# Shaping a nanobody against a bacterial 8-oxo-dGTP diphosphatase

A glutamate stands out on one helix of the target, a bacterial 8-oxo-dGTP diphosphatase, as a negative charge among valines, a leucine and a proline. All structures and binding outcomes here are computed predictions, and none has been measured.

Target sequence: MIHVSAAIIKKETGEILICQRGAGGVCEYLWEFPGGKLEPGETSEECLLRECREELGIEIMVQELFAQTTYAYPEITIAFSFFRAKLIQGEPKAEVHESIKWVLPVELKFYEFCPADVAVVERLLVNQ

Starting nanobody: EVQLVESGGGLVQAGGSLRLSCVASGITSKLKWAAWYRQPPGNERDWVATIWNDALLYADSVKGRFTVSRDNAKNTLYLQMNSLEPEDTATYYCWDVLTLIWGQGTLVTVSS

In silico complex, binder last:
Amino acid sequence: MIHVSAAIIKKETGEILICQRGAGGVCEYLWEFPGGKLEPGETSEECLLRECREELGIEIMVQELFAQTTYAYPEITIAFSFFRAKLIQGEPKAEVHESIKWVLPVELKFYEFCPADVAVVERLLVNQ
Amino acid sequence: EVQLVESGGGLVQAGGSLRLSCVASGITSKLKWAAWYRQPPGNERDWVATIWNDALLYADSVKGRFTVSRDNAKNTLYLQMNSLEPEDTATYYCWDVLTLIWGQGTLVTVSS
Repeated sequence: MIHVSAAIIKKETGEILICQRGAGGVCEYLWEFPGGKLEPGETSEECLLRECREELGIEIMVQELFAQTTYAYPEITIAFSFFRAKLIQGEPKAEVHESIKWVLPVELKFYEFCPADVAVVERLLVNQ
Repeated sequence: EVQLVESGGGLVQAGGSLRLSCVASGITSKLKWAAWYRQPPGNERDWVATIWNDALLYADSVKGRFTVSRDNAKNTLYLQMNSLEPEDTATYYCWDVLTLIWGQGTLVTVSS
């Protein structure tokens, strides 16, 4: 089983960062929360800090665990941990993503997300 | 006016089955993104199952026992609940995600 951490990154406006996957692979052109696979010996927080620096060029403060999901792809099951986070420094850049956007929580419903992220999006919308 | 009305709740013994219905009127989204949530007594509202376009998603606690489905001709969302346990006791709500409209809920009580 692979472990992935993802971050629900909020800036002072209340907007949340979402990222669009590029061509090829699973969930092509669908939206997701940024993150990645844990490396050996890495905590979820360490993973998120590393992934956000590498993929987006930003510094975040990782907060509490918001949700955990498991999604079964044909050959592999992935365990996801979604953490709330705040943007501390930097402007995110689409270095590895097709697109990135800051959106208000209520706007999330207008984007097509990877199946693993849909329940998290719903939970964010429940509080609206 | 948009409304969601749940029905089919009631008292059932453990191991039994119930089928919940949620009839939508005036919903322009056609229940393309709709969900079942439940609120156990004295607790927060928990996610149960979602239909998103053609995808069916389930909480781990109900996977294999519950089935969500939709009848577009009747504008109705269903939840088939099998192998019920006392822990499934809750008020069940349907939710149209695109309009953010909730139903009023239907109570399910599972006795041992």

Numbering is sequential along each chain, making that glutamate target Glu122. All replacements are in the binder. Each variant is made from and compared with the current lead, initially the starting nanobody.

## Trp33→His/Thr50→Lys

Problem: What do histidine in CDR1 and lysine in CDR2 do together?

Solution: Predicted affinity falls sharply, and no reliable pose emerges. Both original residues hydrogen-bond to target Glu122, and Trp33 also lies against target Lys109, Val118 and Val121, so either loss could matter.

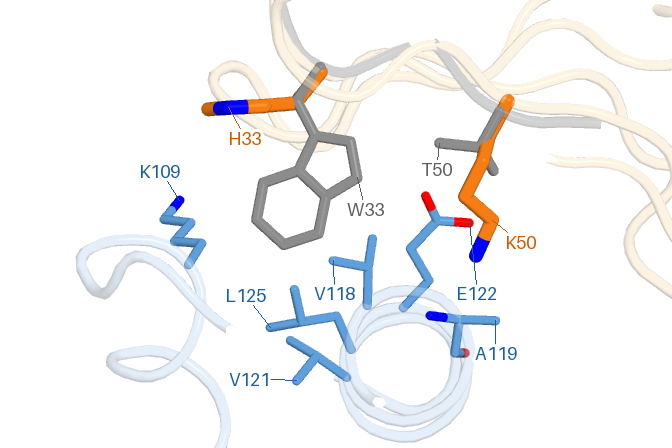
Trp33→His/Thr50→Lys overlaid on the lead's pose, with old side chains gray, new ones orange and target residues, including Val118 and Glu122, blue. These views use one predicted model apiece and draw its polar contacts as dashes; the text counts only contacts that most of the models share.

## Trp95→Arg/Leu98→Lys

Problem: How does CDR3 respond to two positive charges?

Solution: Predicted affinity is about unchanged, so the lead stays. Arg95 gives up packing against target Glu122 and Leu125 but hydrogen-bonds to the latter's backbone, while Lys98 adds a bond to the backbone of target Lys109. Gains and losses may cancel.

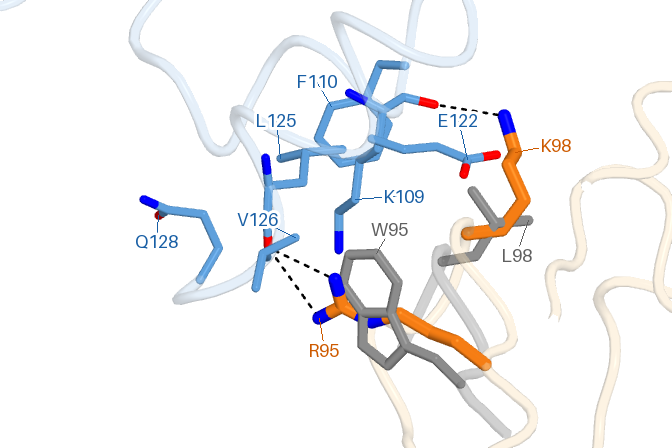
Trp95→Arg/Leu98→Lys beside target Lys109, Leu125 and Val126.

## Thr50→Ala/Leu57→Ala/Leu98→Ile

Problem: What follows from two alanines in CDR2 and isoleucine in CDR3?

Solution: Predicted affinity decreases steeply, leaving the binder's placement uncertain. Alanine lacks the hydroxyl that Thr50 offers target Glu122, and probably Leu57's reach to target Val118, but no single replacement can be blamed.

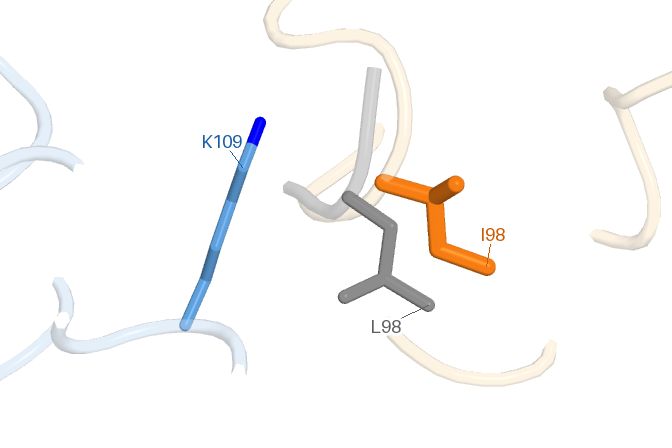
Leu98→Ile overlaid on the lead's pose near target Lys109.

## Trp52→Val/Leu98→Met

Problem: How does valine in CDR2 fare with methionine in CDR3?

Solution: Predicted affinity falls a long way, with no dependable pose. Valine may be too small to cover target Val118 as Trp52 does, though methionine's effect is not isolated.

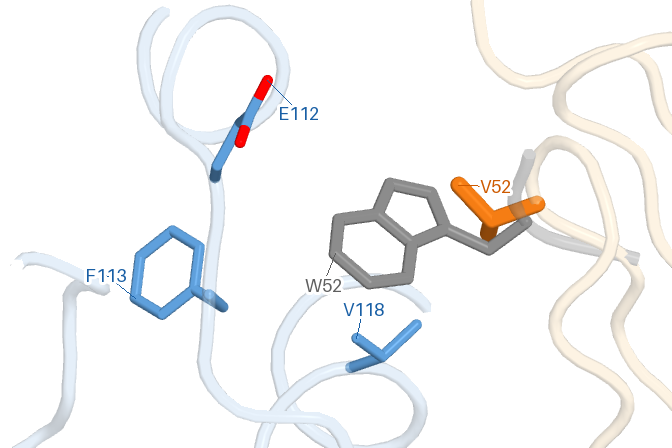
Trp52→Val overlaid on the lead's pose near target Phe113 and Val118.

## Leu57→Val/Leu98→Ala

Problem: What if both leucines are shortened?

Solution: Predicted affinity falls. Val57 loses steady contact with target Val118, and Ala98 only grazes target Lys109, without the earlier backbone hydrogen bond. The binder's framework Tyr37 also loses its bond to target Glu122, suggesting a looser fit.

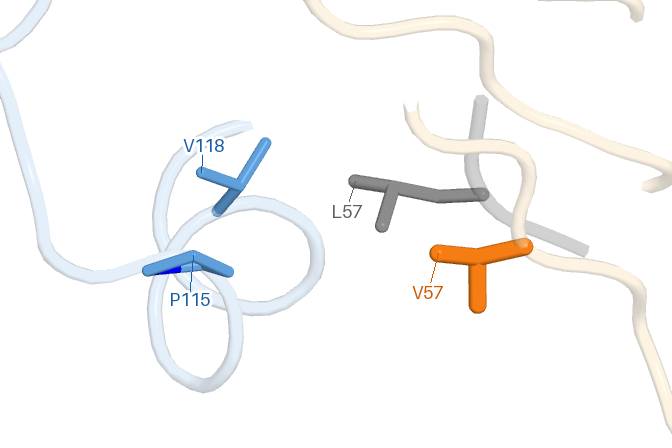
Leu57→Val beside target Pro115 and Val118.

## Trp33→Phe/Leu100→Met

Problem: What comes of another aromatic ring in CDR1, plus methionine in CDR3?

Solution: Predicted affinity decreases greatly, and the pose is unresolved. Leu100 only brushes the target, so the likelier cause is that phenylalanine lacks tryptophan's ring NH for bonding to target Glu122.

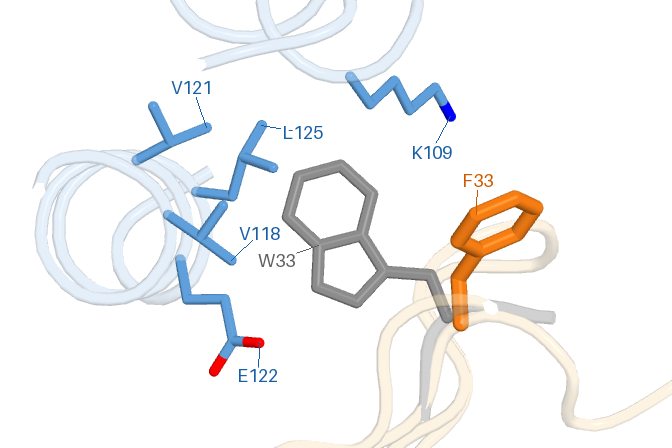
Trp33→Phe overlaid on the lead's pose near target Val121 and Glu122.

## Trp33→Asn/Ala35→His/Trp95→Lys

Problem: What do three polar residues do around target Glu122?

Solution: Predicted affinity falls steeply, without a trustworthy pose. Removing both tryptophans probably uncovers much of the target helix, and histidine in CDR1 may crowd the glutamate that Ala35 just reaches.

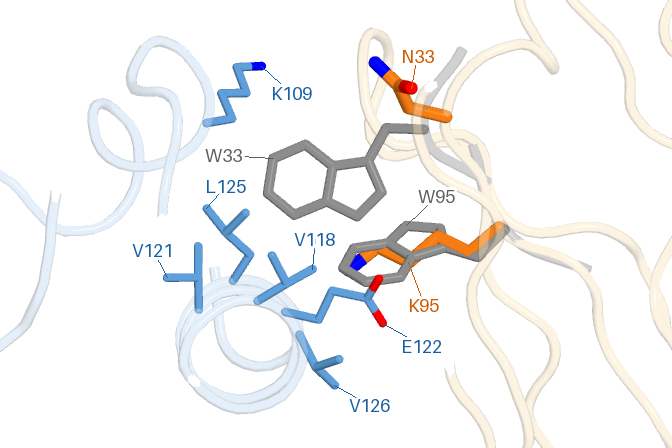
Trp33→Asn/Trp95→Lys overlaid on the lead's pose near target Val118, Glu122 and Val126.

## Leu57→Ile/Trp95→Phe/Leu100→Ile

Problem: How do three exchanges among hydrophobic residues turn out?

Solution: Predicted affinity decreases. Ile57 adds contact with target Pro115, and the framework gains hydrogen bonds to target Thr70. However, Phe95 misses target Glu122 and Leu125, and binder Tyr37 leaves target Val126, losses that may outweigh the gains.

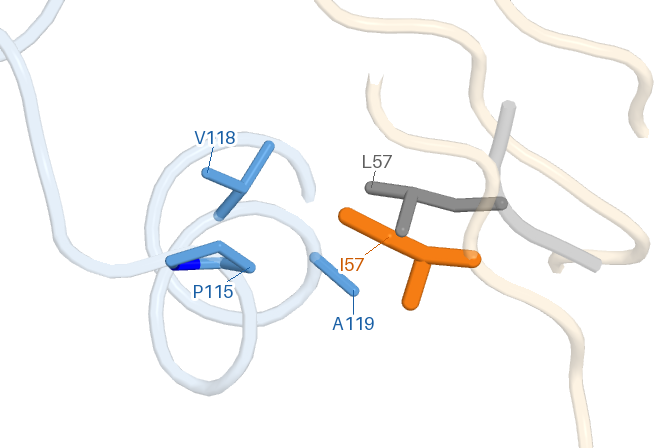
Leu57→Ile beside target Pro115 and Val118.

## Asn53→Gly

Problem: What happens when this CDR2 side chain is removed?

Solution: Predicted affinity falls. Neither residue touches the target steadily, so direct contacts offer no explanation. Binder Trp47 loses contact with target Ala119, perhaps because glycine loosens the loop.

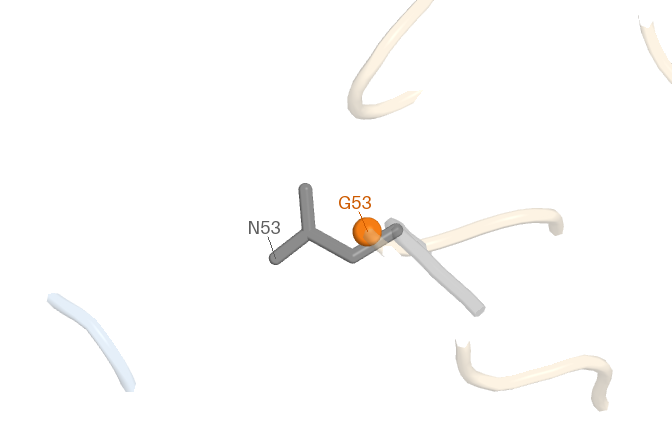
Asn53→Gly, with no target residue close enough to draw.

## Thr50→Lys

Problem: What does lysine alone do opposite target Glu122?

Solution: Predicted affinity decreases sharply, and the binder finds no reliable placement. Despite its complementary charge, lysine is probably too long for the space where threonine packs and hydrogen-bonds.

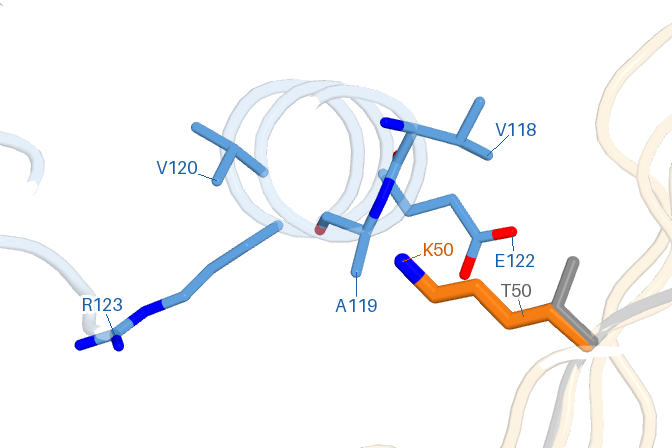
Thr50→Lys overlaid on the lead's pose near target Ala119 and Glu122.

## Ala55→Leu/Val97→Ala

Problem: What if a CDR2 side chain grows while one in CDR3 shrinks?

Solution: Predicted affinity rises, and this variant becomes the current lead. Leu55 reaches target Pro115, where alanine has no steady contact. Ala97 gives up packing against target Glu122, which binder Tyr37 takes up, while Trp33 trades target Lys109 for Leu125. Either replacement could be responsible.

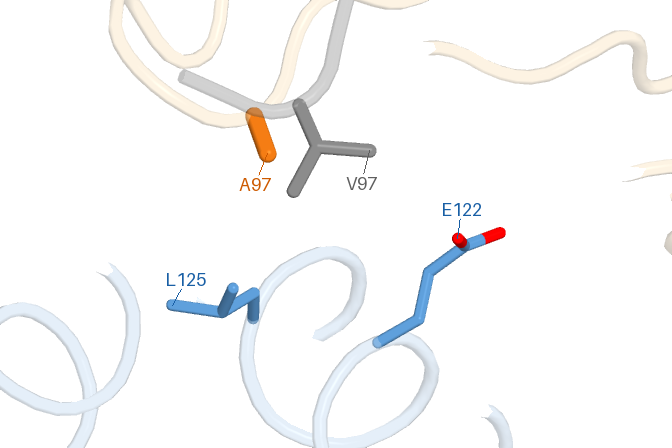
Val97→Ala beside target Glu122 and Leu125.

## Trp33→Leu

Problem: How does an aliphatic side chain serve at this CDR1 position?

Solution: Predicted affinity falls heavily, with no settled pose. Leucine cannot hydrogen-bond to target Glu122 and is unlikely to span target Val118, Val121 and Leu125 as tryptophan does.

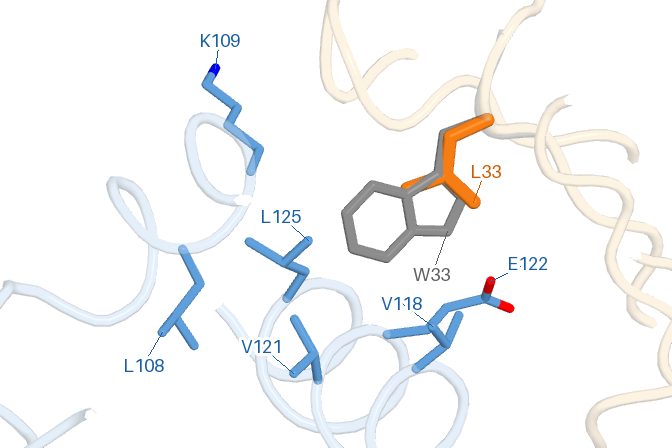
Trp33→Leu overlaid on the lead's pose near target Val118, Glu122 and Leu125.

## Trp52→Tyr

Problem: What does a phenol ring do in place of this CDR2 indole?

Solution: Predicted affinity increases greatly, making this the current lead. Tyr52 keeps the contact with target Val118 and, in place of packing against target Glu112, hydrogen-bonds to the backbone of target Phe113. Its hydroxyl seems well suited to that loop's main chain.

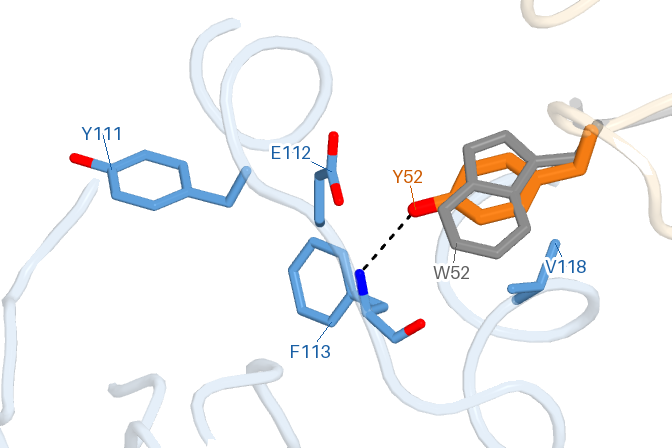
Trp52→Tyr beside target Glu112, Phe113 and Val118.

## Leu57→Arg/Leu98→Met

Problem: What results from arginine in CDR2 and methionine in CDR3?

Solution: Predicted affinity holds roughly level, and neither replacement is kept. Arg57 leaves target Val118 for Ala119 and a salt bridge with Glu122, while Met98 adds packing against target Lys109 and Phe110. The cost of stripping water from the charges may offset the gains.

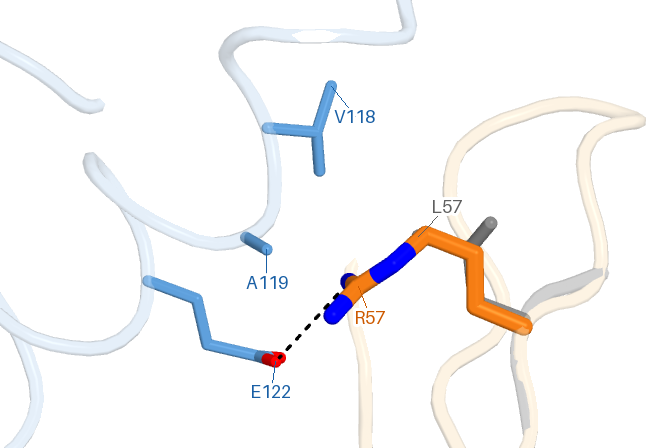
Leu57→Arg beside target Val118, Ala119 and Glu122.

## Trp33→Gln/Tyr52→Val

Problem: What if glutamine and valine replace two aromatic residues?

Solution: Predicted affinity decreases drastically, and the pose is uncertain. Both rings lie against target Val118 in the lead, and valine cannot reproduce the bond to target Phe113, so both losses may contribute.

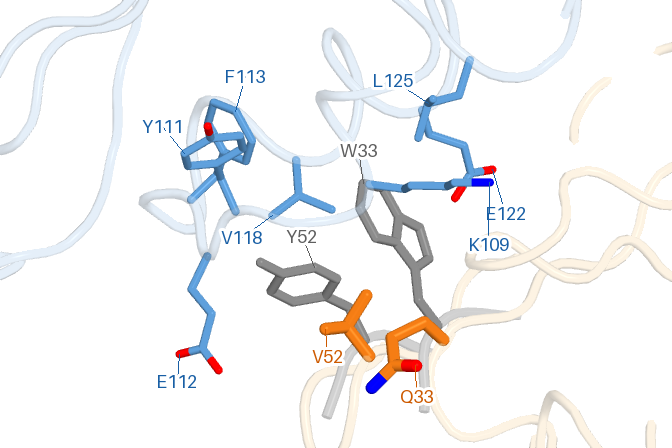
Trp33→Gln/Tyr52→Val overlaid on the lead's pose near target Phe113, Val118 and Glu122.

## Lys30→Gly/Leu57→Tyr/Leu98→Met

Problem: How does one replacement in each CDR play out?

Solution: Predicted affinity increases, and all three enter the current lead. Tyr57 retains contact with target Val118, lies against target Pro115 and hydrogen-bonds to its backbone. Met98 keeps the backbone bond to target Lys109 and adds packing there and on target Phe110. Position 30 has no steady contact either way, so the other two are the likelier contributors.

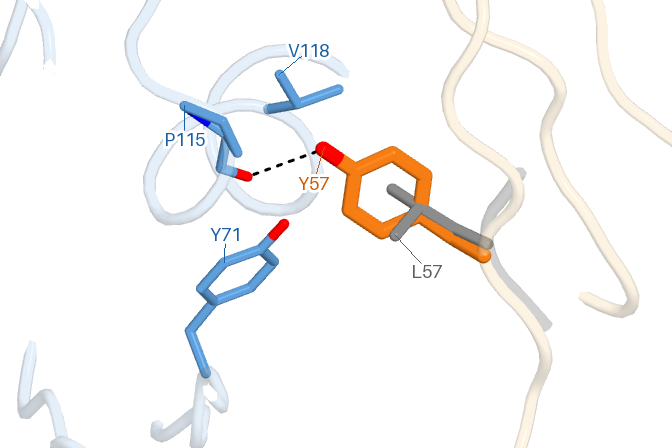
Leu57→Tyr beside target Tyr71, Pro115 and Val118.

## Leu55→Phe/Tyr57→Gln/Leu100→Ala

Problem: What if a ring moves within CDR2 while a CDR3 side chain shortens?

Solution: Predicted affinity falls. Phe55 and Gln57 preserve the packing and the hydrogen bond, respectively, at target Pro115. Glutamine loses tyrosine's cover of target Pro115 and Val118, however, and Ala100 no longer reaches target Leu125, which points to lost hydrophobic contact.

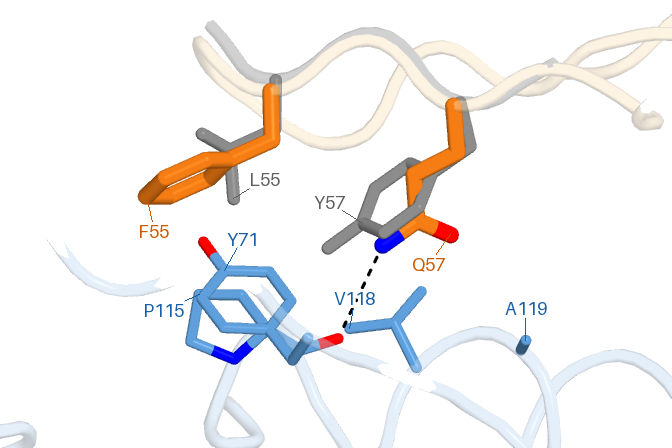
Leu55→Phe/Tyr57→Gln beside target Pro115 and Val118.

## What this target wants from a binder

The best design carries Lys30→Gly/Trp52→Tyr/Ala55→Leu/Leu57→Tyr/Val97→Ala/Leu98→Met. Its predicted affinity is far above the starting nanobody's, and its interface is modelled with confidence.

Final nanobody: EVQLVESGGGLVQAGGSLRLSCVASGITSGLKWAAWYRQPPGNERDWVATIYNDLLYYADSVKGRFTVSRDNAKNTLYLQMNSLEPEDTATYYCWDAMTLIWGQGTLVTVSS

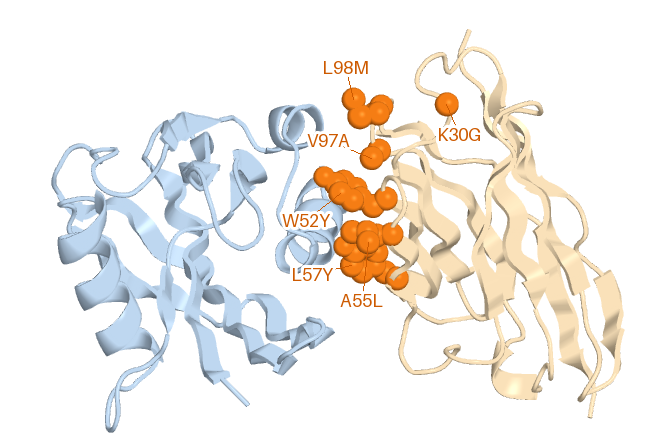
The final complex, with the target pale blue, the binder pale orange and side chains that differ from the start as orange spheres.

The predictions favor surrounding target Glu122 with neutral hydrogen-bond donors: binder Trp33, Tyr37 and the compact Thr50. Nearby, they favor hydrophobic cover, with binder Trp95, Leu100 and Trp102 over the target's Leu125 and Val126, and Leu55 on target Pro115.

Tyrosine at binder position 52, and probably 57, suits this site by combining packing on target Val118 with a bond to the target's backbone. Methionine at 98 and alanine at 97 fit too, though neither is tested alone.

The predictions argue against replacing binder Trp33, putting lysine at 50 or glycine at 53, and probably against shrinking 52 or 57. Added positive charge brings no predicted gain in any variant tried, even beside the glutamate.